# A helical minibinder for a Bacillus FlgD/Vpr Ig-like domain

The starting design is a 92-residue minibinder whose two interface helices, joined by a loop, lie across a FlgD/Vpr Ig-like domain-containing protein from the Bacillus cereus group.

Target: MSIDPKDYKRIDGLEIVNSTFSPNGDNILDDNLINYYLVSPVEDVTLHANLVTKERVTYEGIIYEGKNETAGYKPFKWNGTKVDGSPLADGLYQIEAVASNSGGETKQTAAVFIDRTAPKLTHEVDQENLVIRGKVDDILLDWMTESGWVAPGIPVRLQYEINGNGVWEHAFLNPWEKNYDIYLDRPQLQEGKNTIHIVATDAAGNTSNLNVDLNVK

Starting binder: MSKELDELRDKQFEVQEKKNKKNGKKYKELEDEYKKYPKDSEERKILEKMMYDVLEEQFKVNDKFFKLFYAIIDATDDDVPSLLEELEELEK

Modelled complex:
């Protein structure tokens, strides 16, 4: 064995279950789960949050401290706050887990995005062609297309319902142009006023709603 | 962050932007073709699959460049030669 005792692995398996979440305090999808594994008992475990921007990394504080923890798997339910109860601002964080004893310390890191802001939608109606067009603004779209954000899946999902009929259809969003089009078929619509209910949901689970009226002659 | 790391970060964003624009143009071409066919047509189903494939490729690009970005943020000057080599490989 050639490993210096100060370098013995103490902590392993750091995992943040949701890479993006929305800790907004409404008790719906507010929490993340941070798992780690202690190879042996340790005197101290601390989890630290570092805000990551394109320009720099800024230490924001401690989100968890445990003393004299036993070996094994450790789940930590986390609601996006520091140990003093204050919330972390929205953004990309490096979470640094440090496990230590008298012989030294070892660490692991993982990334998480906090996003409490729902997408913002614009719209305009093309009555002649039965089209709703608009823009989508969301922090996850900005990070996806211009800054190299790593987000599994679709940053913003668009769905719509016609005249409250209970049938939800998916609309394509162009994430590069941050726009959308909803093409409606005349047979789906009634004569006169139609109301299209549009819902946008980002990867953090934040939603926004828009009702768009259009008239069919 | 040192000047060398700043320059590496800026170059990384430039390379990523070019790849993002390439995929964006490909997606737009498919989207324009998609709009030519009736809703529920077989052509739209095929084009939807192609559009999803472009998005998936873009997500792979984003994943690779985010990991490099994160490594640059966490780096020291001693890491610059290896990170530059990684960027050059991604640029291919």
């Amino acid at each position: 064995m050639s490993i210096d005792p100060k370098d013995y692995k103490r902590i392993d398996g750091l995992e943040i279950v949701n890479s993006t979440f929305s800790p907004n305090g409404d008790n719906i999808l507010d929490d993340n789960l941070i798992n780690y594994y202690l190879v042996s008992p340790v005197e101290d475990v601390t989890l630290h949050a570092n805000l990551v921007t394109k320009e720099r990394v800024t230490y924001e504080g401690i989100i968890y401290e445990g003393k004299n923890e036993t070996a094994g798997y450790k789940p930590f339910k986390w609601n996006g706050t520091k140990v003093d109860g204050s919330p972390l601002a929205d953004g990309l964080y490096q979470i640094e887990a440090v496990a230590s004893n008298s012989g030294g310390e070892t660490k692991q890191t993982a990334a998480v995005f906090i996003d409490r802001t729902a997408p913002k939608l614009t719209h305009e109606v093309d009555q002649e062609n039965l089209v709703i067009r608009g823009k989508v603004d969301d922090i996850l779209l900005d990070w996806m297309t211009e800054s190299g954000w790593v987000a599994p899946g679709i940053p913003v999902r668009l769905q719509y319902e016609i005249n409250g009929n209970g049938v939800w259809e998916h609309a394509f969003l162009n994430p590069w142009e941050k726009n959308y089009d909803i093409y409606l078929d005349r047979p789906q619509l009634q004569e006169g006023k139609n109301t299209i209910h549009i819902v946008a949901t980002d990867a953090a689970g934040n939603t926004s709603n828009l009702n768009v009226d259009l008239n069919v002659k | 962050m040192s000047k060398e790391l700043d320059e590496l970060r800026d170059k990384q964003f430039e390379v990523q932007e070019k790849k993002n624009k390439k995929n964006g143009k490909k997606y737009k071409e498919l989207e324009d073709e998609y709009k030519k066919y009736p809703k529920d047509s077989e052509e739209r189903k095929i084009l939807e699959k192609m559009m999803y494939d472009v998005l998936e490729e873009q997500f792979k690009v984003n994943d690779k460049f985010f990991k490099l970005f994160y490594a640059i943020i966490d780096a020291t000057d001693d890491d610059v030669p290896s990170l530059l080599e990684e960027l050059e490989e991604l640029e291919k």

Helix 1 runs past the target's K54, W176 and N174, and the binder's loop reaches target E169 and Q188. Helix 2 returns over target F172 and M144, ending near V52 and Q94. All structures and binding outcomes here are computed, not measured.

Each variant applies a set of swaps to the baseline, the best design so far. The swaps come together, so explanations involving any one of them are inferences.

## 1. K28Q/F59L/F65M

Should the binder carry K28Q/F59L/F65M, its predicted affinity falls. Binder Q28 trades a salt bridge with target E177 for a hydrogen bond to N174. The smaller L59 still meets target G153 and I154 but no longer covers M144 or P155, which may be the cost. Position 65 makes no steady contact either way. The starting design remains the baseline.

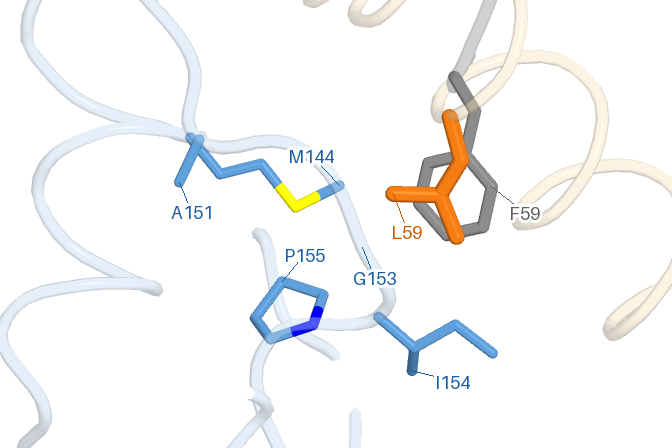
F59L beside target M144, G153, I154 and P155, with the old side chain gray, the new one orange and target residues blue. These views use one predicted model apiece and draw its polar contacts as dashes; some don't hold up in repeat predictions, and the text doesn't count them.

## 2. Y27H/K39G/F66I

The Y27H/K39G/F66I variant is predicted to be a far weaker binder than the baseline. It has no reliable placement and is dropped. The swaps disturb widely separated sites: binder Y27 against target N174 and W176, K39 paired with target E169, and F66 against target L92, A111, G148 and W149.

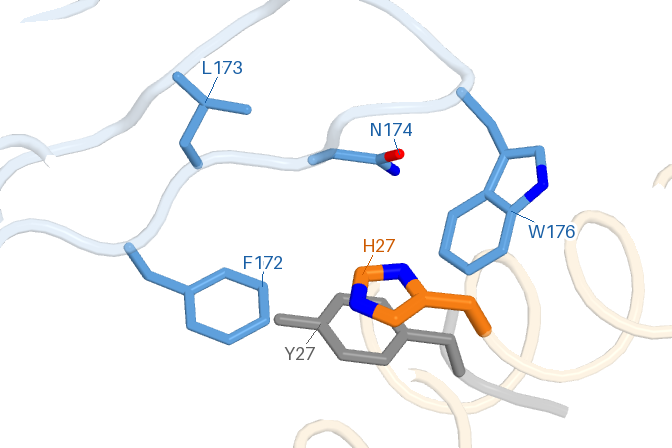
Y27H with target F172, L173, N174 and W176.

## 3. N20K/Y27W/Y52P

If N20K/Y27W/Y52P is made, binding is predicted to be poorer. Binder K20 gains a salt bridge with target E146 but gives up hydrogen bonds to T145 and W176. Binder W27 adds contact with target L173 and P175. The binder's P52 loses tyrosine's packing against target F172, and proline, lacking a backbone NH, may also distort helix 2. The baseline stands.

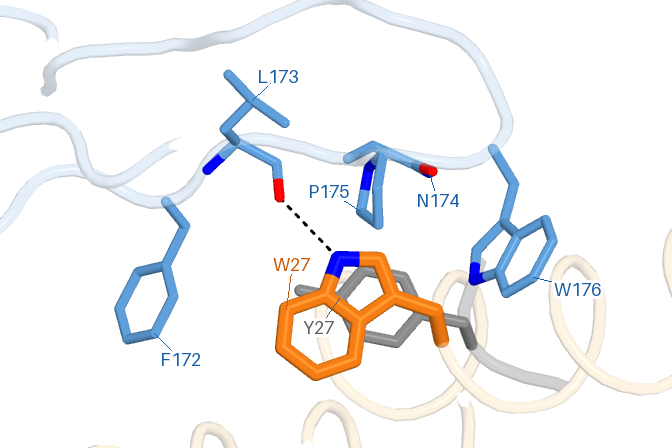
Y27W with target L173, N174, P175 and W176.

## 4. N23S/Y27H/N62E

Should the binder carry N23S/Y27H/N62E, its predicted affinity falls sharply. No dependable pose emerges, and the swaps are discarded. Binder N23 and Y27 both rest on target W176, and smaller replacements may cover it less well. Glutamate at 62 cannot donate a hydrogen bond as asparagine can, and so may lose the link to the target's M144 backbone.

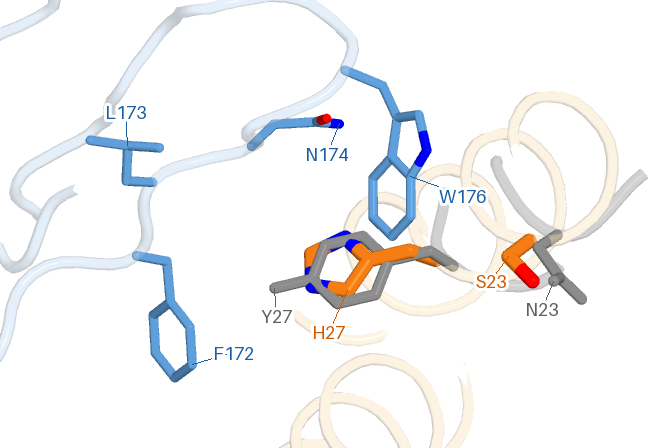
Y27H and N23S with target N174 and W176.

## 5. K35F/E48I/F69M

The K35F/E48I/F69M variant is predicted to bind much more weakly than the baseline. Binder F35 still lies against target Y183 but has no charge to pair with D181. Binder I48 keeps contact with target F172, while M69 only grazes target V52. The binder shifts, losing links to target T145, N174 and E177, perhaps because both ends of the interface loosen. Nothing carries forward.

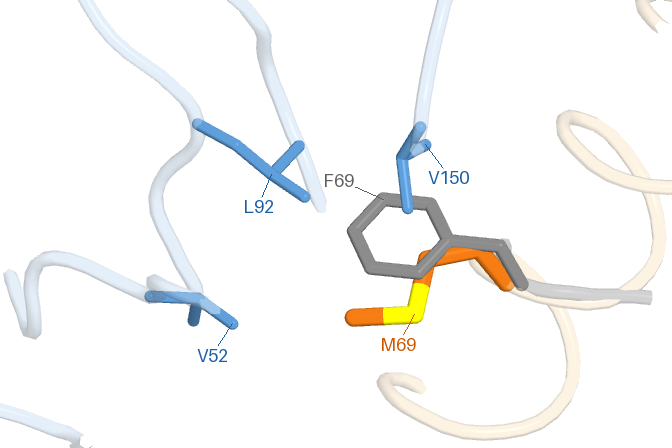
F69M with target V52, L92 and V150, the old binder laid onto the new pose.

## 6. N20S/Y34H/K35R

If N20S/Y34H/K35R is made, binding is predicted to be better. Binder S20 keeps its backbone hydrogen bond to target W176 and adds one from its short side chain. Binder R35 retains the salt bridge with target D181, and its guanidinium group also hydrogen-bonds to Y183. These polar gains plausibly outweigh the packing that binder H34 loses against target F172. This variant becomes the baseline.

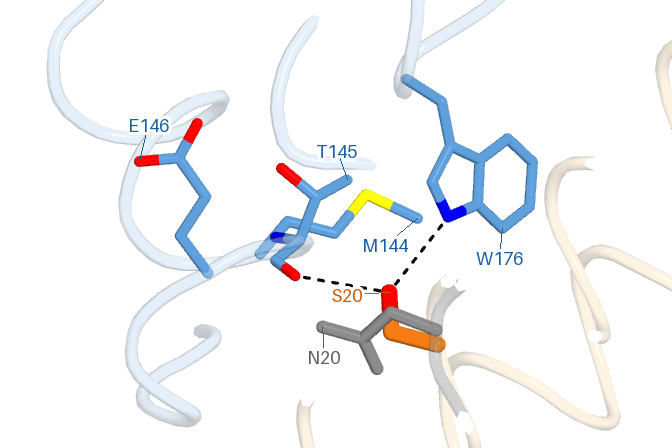
N20S with target M144, T145, E146 and W176.

## 7. Y27W/F59Y/N62S

Should the binder carry Y27W/F59Y/N62S, its predicted affinity drops. Binder W27 lacks the hydrogen bond that the baseline's tyrosine makes to the target's L173 backbone, and Y59 exchanges contact with target G153 for P155. Binder S62 touches target V150 but seems too short to hydrogen-bond to M144. Binder K28 also loses its salt bridge with target E177. The baseline is unchanged.

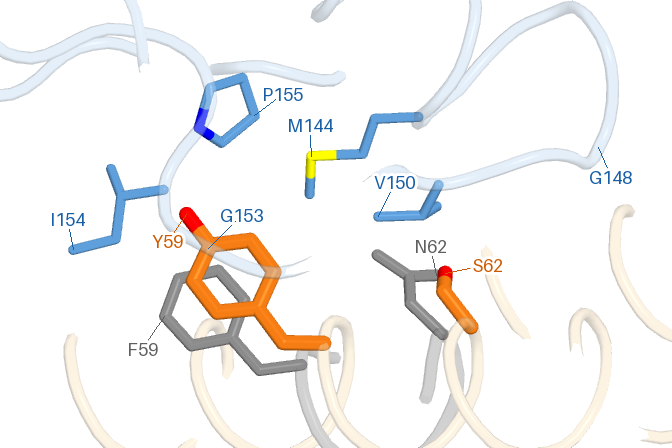
F59Y and N62S with target M144, V150, G153, I154 and P155.

## 8. G24V/K28Y/K39N

The G24V/K28Y/K39N variant is predicted to be a far weaker binder than the baseline. It finds no convincing pose and is set aside. The swaps remove the lysines that pair with target E177 and E169, and asparagine is probably too short to reproduce binder K39's hydrogen bonds to target Y160, Y183 and Q188. Valine also adds bulk near target W176.

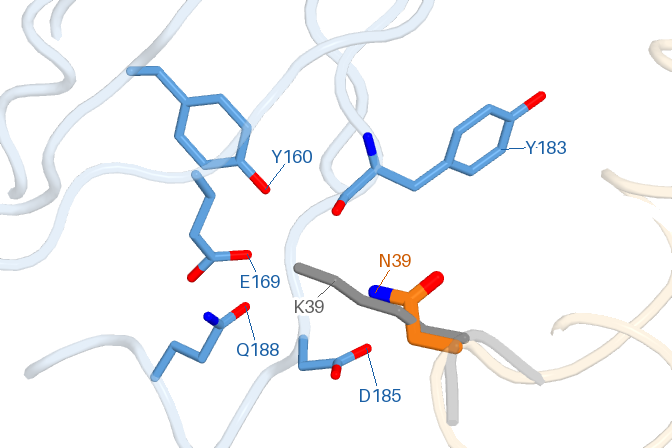
K39N with target Y160, E169, Y183 and Q188, the variant laid onto the earlier design's pose.

## 9. F13Y/L55E/N62Y

If F13Y/L55E/N62Y is made, binding is predicted to be much poorer. Its placement is uncertain, and it is not kept. Binder L55 lies against target P175 and W176, a nonpolar surface where a carboxylate is likely unwelcome. A tyrosine at 62 may crowd target M144 and V150, while binder Y13 adds a hydroxyl to the ring that meets target K54 and S147.

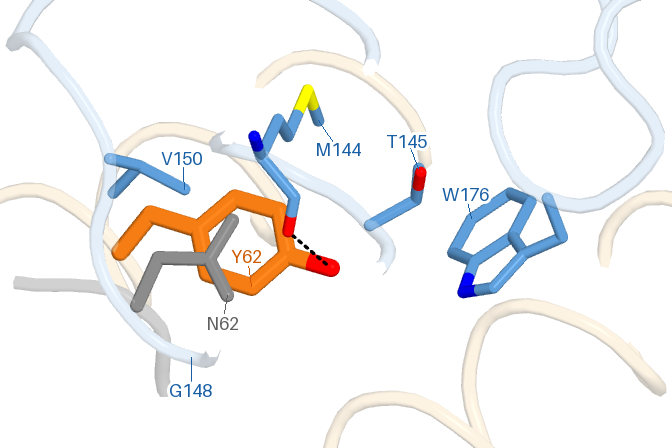
N62Y with target M144, G148, V150 and W176.

## 10. E31K/K39E/L55S

Should the binder carry E31K/K39E/L55S, its predicted affinity falls steeply. With no trustworthy pose, the baseline stays. Lysine at 31 might be expected to suit the target's acidic E177 and D181, but any benefit is hidden. Binder E39 would put a negative charge beside target E169 and D185, and S55 offers little nonpolar surface to target P175 and W176.

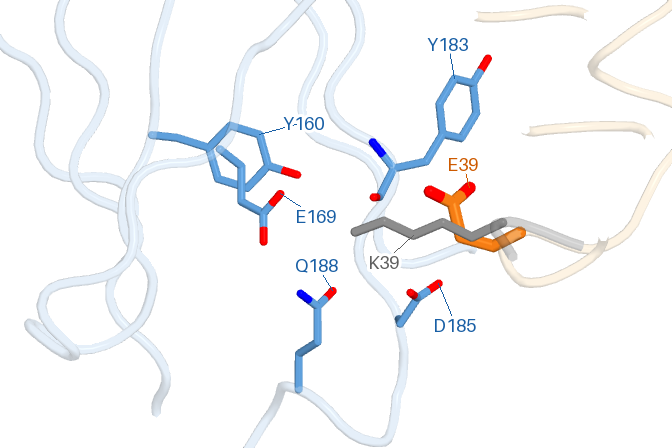
K39E with target E169, Y183, D185 and Q188.

## 11. E48Y/L55E/F69H

The E48Y/L55E/F69H variant is predicted to bind far more weakly than the baseline. It cannot be placed with confidence and is dropped. Binder position 55 again turns polar beside target P175 and W176. Histidine at 69 offers target V52 a more polar ring, and the effect of tyrosine at 48, beside target F172, is unresolved.

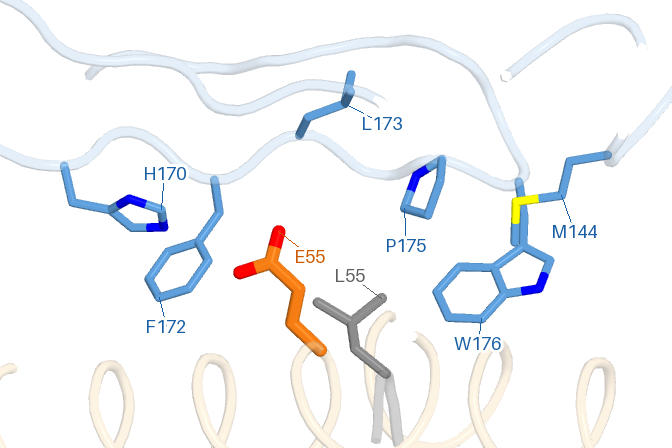
L55E with target F172, P175 and W176.

## 12. D6E/E31Q/Y70W

If D6E/E31Q/Y70W is made, binding is predicted to improve. Binder Q31 removes a negative charge near target E177 and D181, while its neutral amide keeps the hydrogen bond to N174 and adds one to N179. Binder W70 lays a broader ring against target Q94, A110 and A111 and retains a hydrogen bond to T109. Position 6 makes no steady contact. Although binder K28 loses its salt bridge, this variant becomes the baseline.

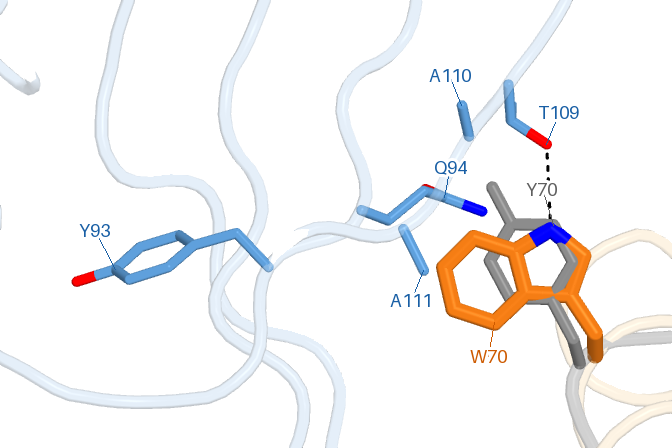
Y70W with target Q94, T109, A110 and A111.

## 13. N23Y/Q58H/F66S

Should the binder carry N23Y/Q58H/F66S, its predicted affinity declines. Binder Y23 and H58 both stay against target W176, but H58 loses glutamine's hydrogen bond to the target's M144 backbone. Serine at 66 leaves the space beside target A111, G148 and W149 largely unfilled, a likely penalty. Nearby, binder W70 loses its hydrogen bond to target T109. The baseline holds.

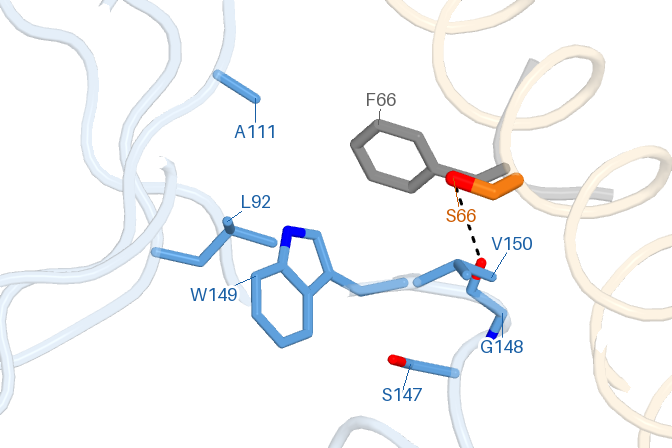
F66S with target A111, G148, W149 and V150.

## 14. R9Y/E48I/I73E

The R9Y/E48I/I73E variant is predicted to be a weaker binder than the baseline. Binder Y9 keeps a hydrogen bond to the target's K54 backbone but loses arginine's contacts with E55. Binder E73 scarcely meets target V57 and leaves V52, suggesting that these valines prefer a hydrophobic partner. Isoleucine at 48 touches target F172 as glutamate does. The swaps are not retained.

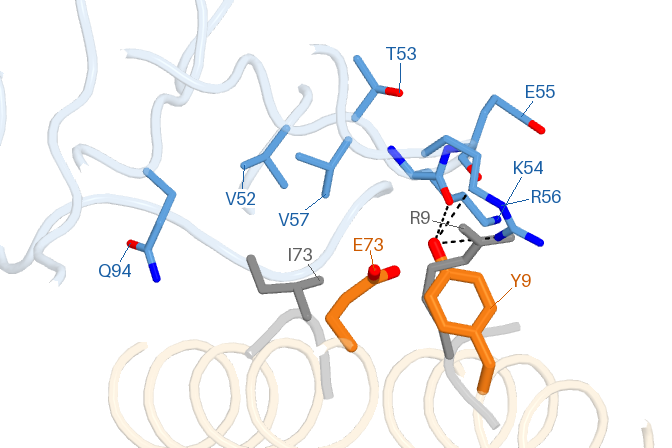
R9Y and I73E with target V52, K54, E55 and V57.

## 15. G24N/R44N/Y52F

If G24N/R44N/Y52F is made, binding is predicted to be much poorer. Binder N24 gains contact with target W176, N44 loses arginine's packing against target Y183, and binder position 52 has no steady contact before or after. Binder S20 also loses its hydrogen bond to target T145. These modest changes do not explain so large a drop. The baseline stays.

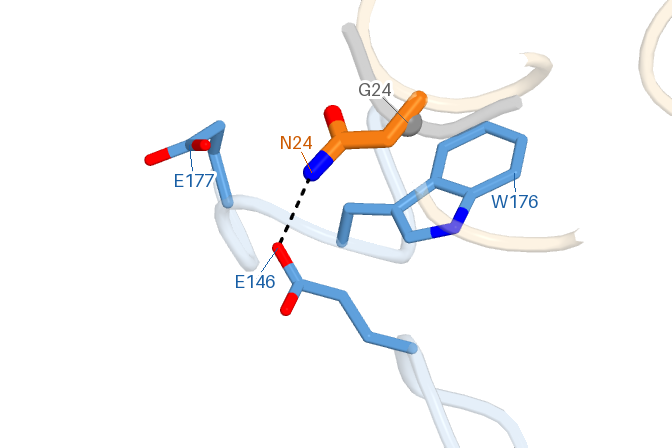
G24N with target E146, W176 and E177.

## 16. Q16E/Q31N/F69L

Should the binder carry Q16E/Q31N/F69L, its predicted affinity falls. Binder E16 moves from target S147 to a backbone hydrogen bond with G148. Binder N31, one methylene shorter than glutamine, loses target N174 and N179, which suggests that reach matters here. Leucine at 69, like methionine earlier, only brushes target V52. The variant is discarded.

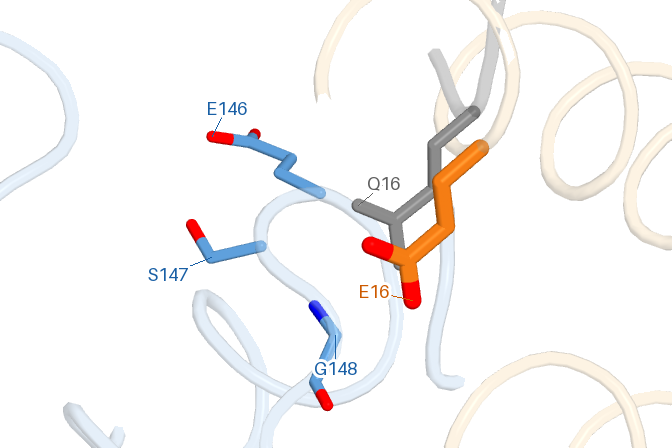
Q16E with target E146, S147 and G148.

## 17. Q31E/R35E/V54Y

The Q31E/R35E/V54Y variant is predicted to bind more weakly than the baseline. Binder E31 loses the hydrogen bonds to target N174 and N179 and restores a like charge near D181. Binder E35 forfeits the salt bridge with that same aspartate, so charge is a plausible cause. The binder's Y54 gains packing against target W176, but S20 loses its hydrogen bonds there. Nothing carries forward.

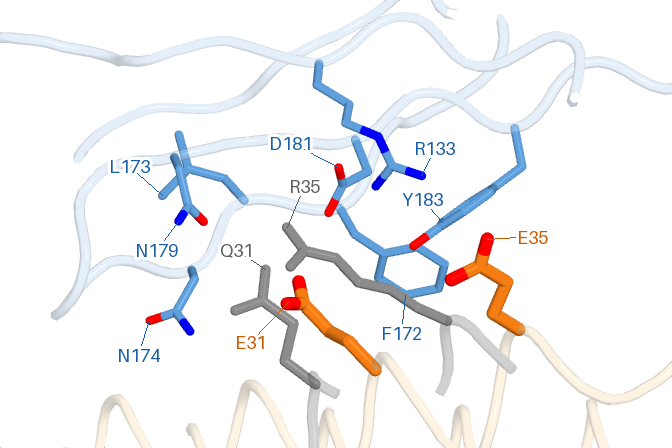
Q31E and R35E with target R133, N174, N179, D181 and Y183.

## 18. Q16H/L55V/F59Y

If Q16H/L55V/F59Y is made, binding is predicted to be poorer. Binder H16 leaves target S147 and barely reaches G148. The shorter V55 keeps target P175 and W176 but loses I154, while binder Y59 picks up I154 and P155 and again loses G153. This rearranged packing may fit less well, and the baseline is kept.

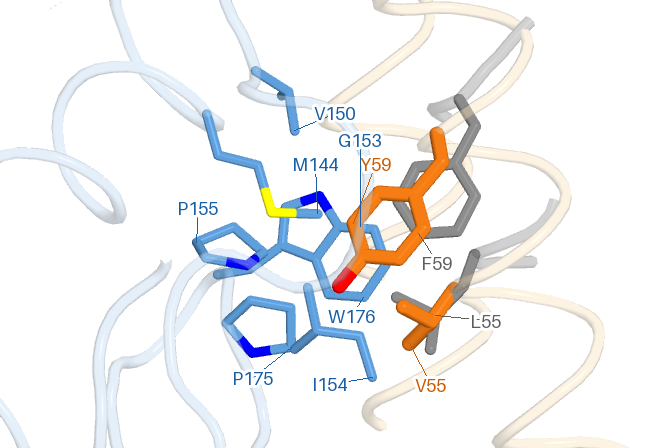
F59Y and L55V with target M144, G153, I154, P175 and W176.

## The resulting design

The best design is variant 12, which carries D6E/N20S/E31Q/Y34H/K35R/Y70W. It is predicted to bind far better than the start, with a confidently modelled interface.

Final binder: MSKELEELRDKQFEVQEKKSKKNGKKYKELQDEHRKYPKDSEERKILEKMMYDVLEEQFKVNDKFFKLFWAIIDATDDDVPSLLEELEELEK

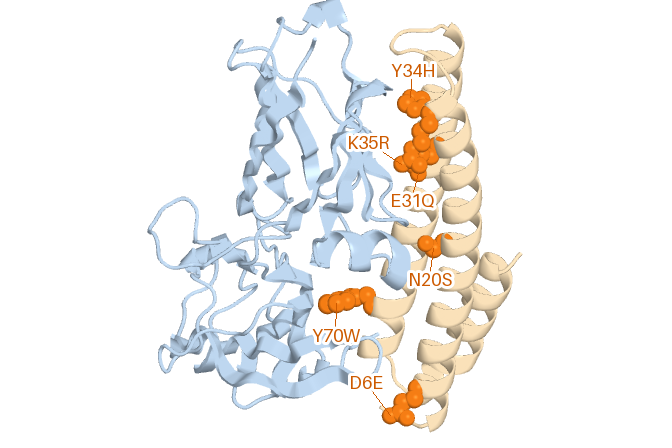
The whole final complex, with the target pale blue, the binder pale orange and side chains that differ from the start as orange spheres.

## What this target wants

No swap is tested alone, so these preferences are inferred from combinations and contacts.

Around target P175 and W176, the predictions favor tyrosine at binder position 27, leucine at 55 and a small hydrogen-bonding serine at 20. Along helix 2, they favor phenylalanines at 59, 66 and 69, tryptophan at 70 and isoleucine at 73, covering target M144, W149, A111, V52 and V57. The amides of binder Q58 and N62 suit the target's M144 backbone, and binder R9 suits the backbone of target K54 and E55.

Near the target's acidic residues, the predictions favor a neutral glutamine at binder position 31, long enough to reach target N174 and N179. They also favor arginine at 35 facing target D181, and lysine at 39 facing target E169.

The predictions disfavor acidic side chains at binder positions 31, 35 and 39, polar ones at 55 and 73, smaller replacements for the helix 2 phenylalanines, and proline within that helix. Extra bulk is no sure gain either, since every variant with tryptophan at 27 or tyrosine at 59 is predicted to bind less well than its baseline.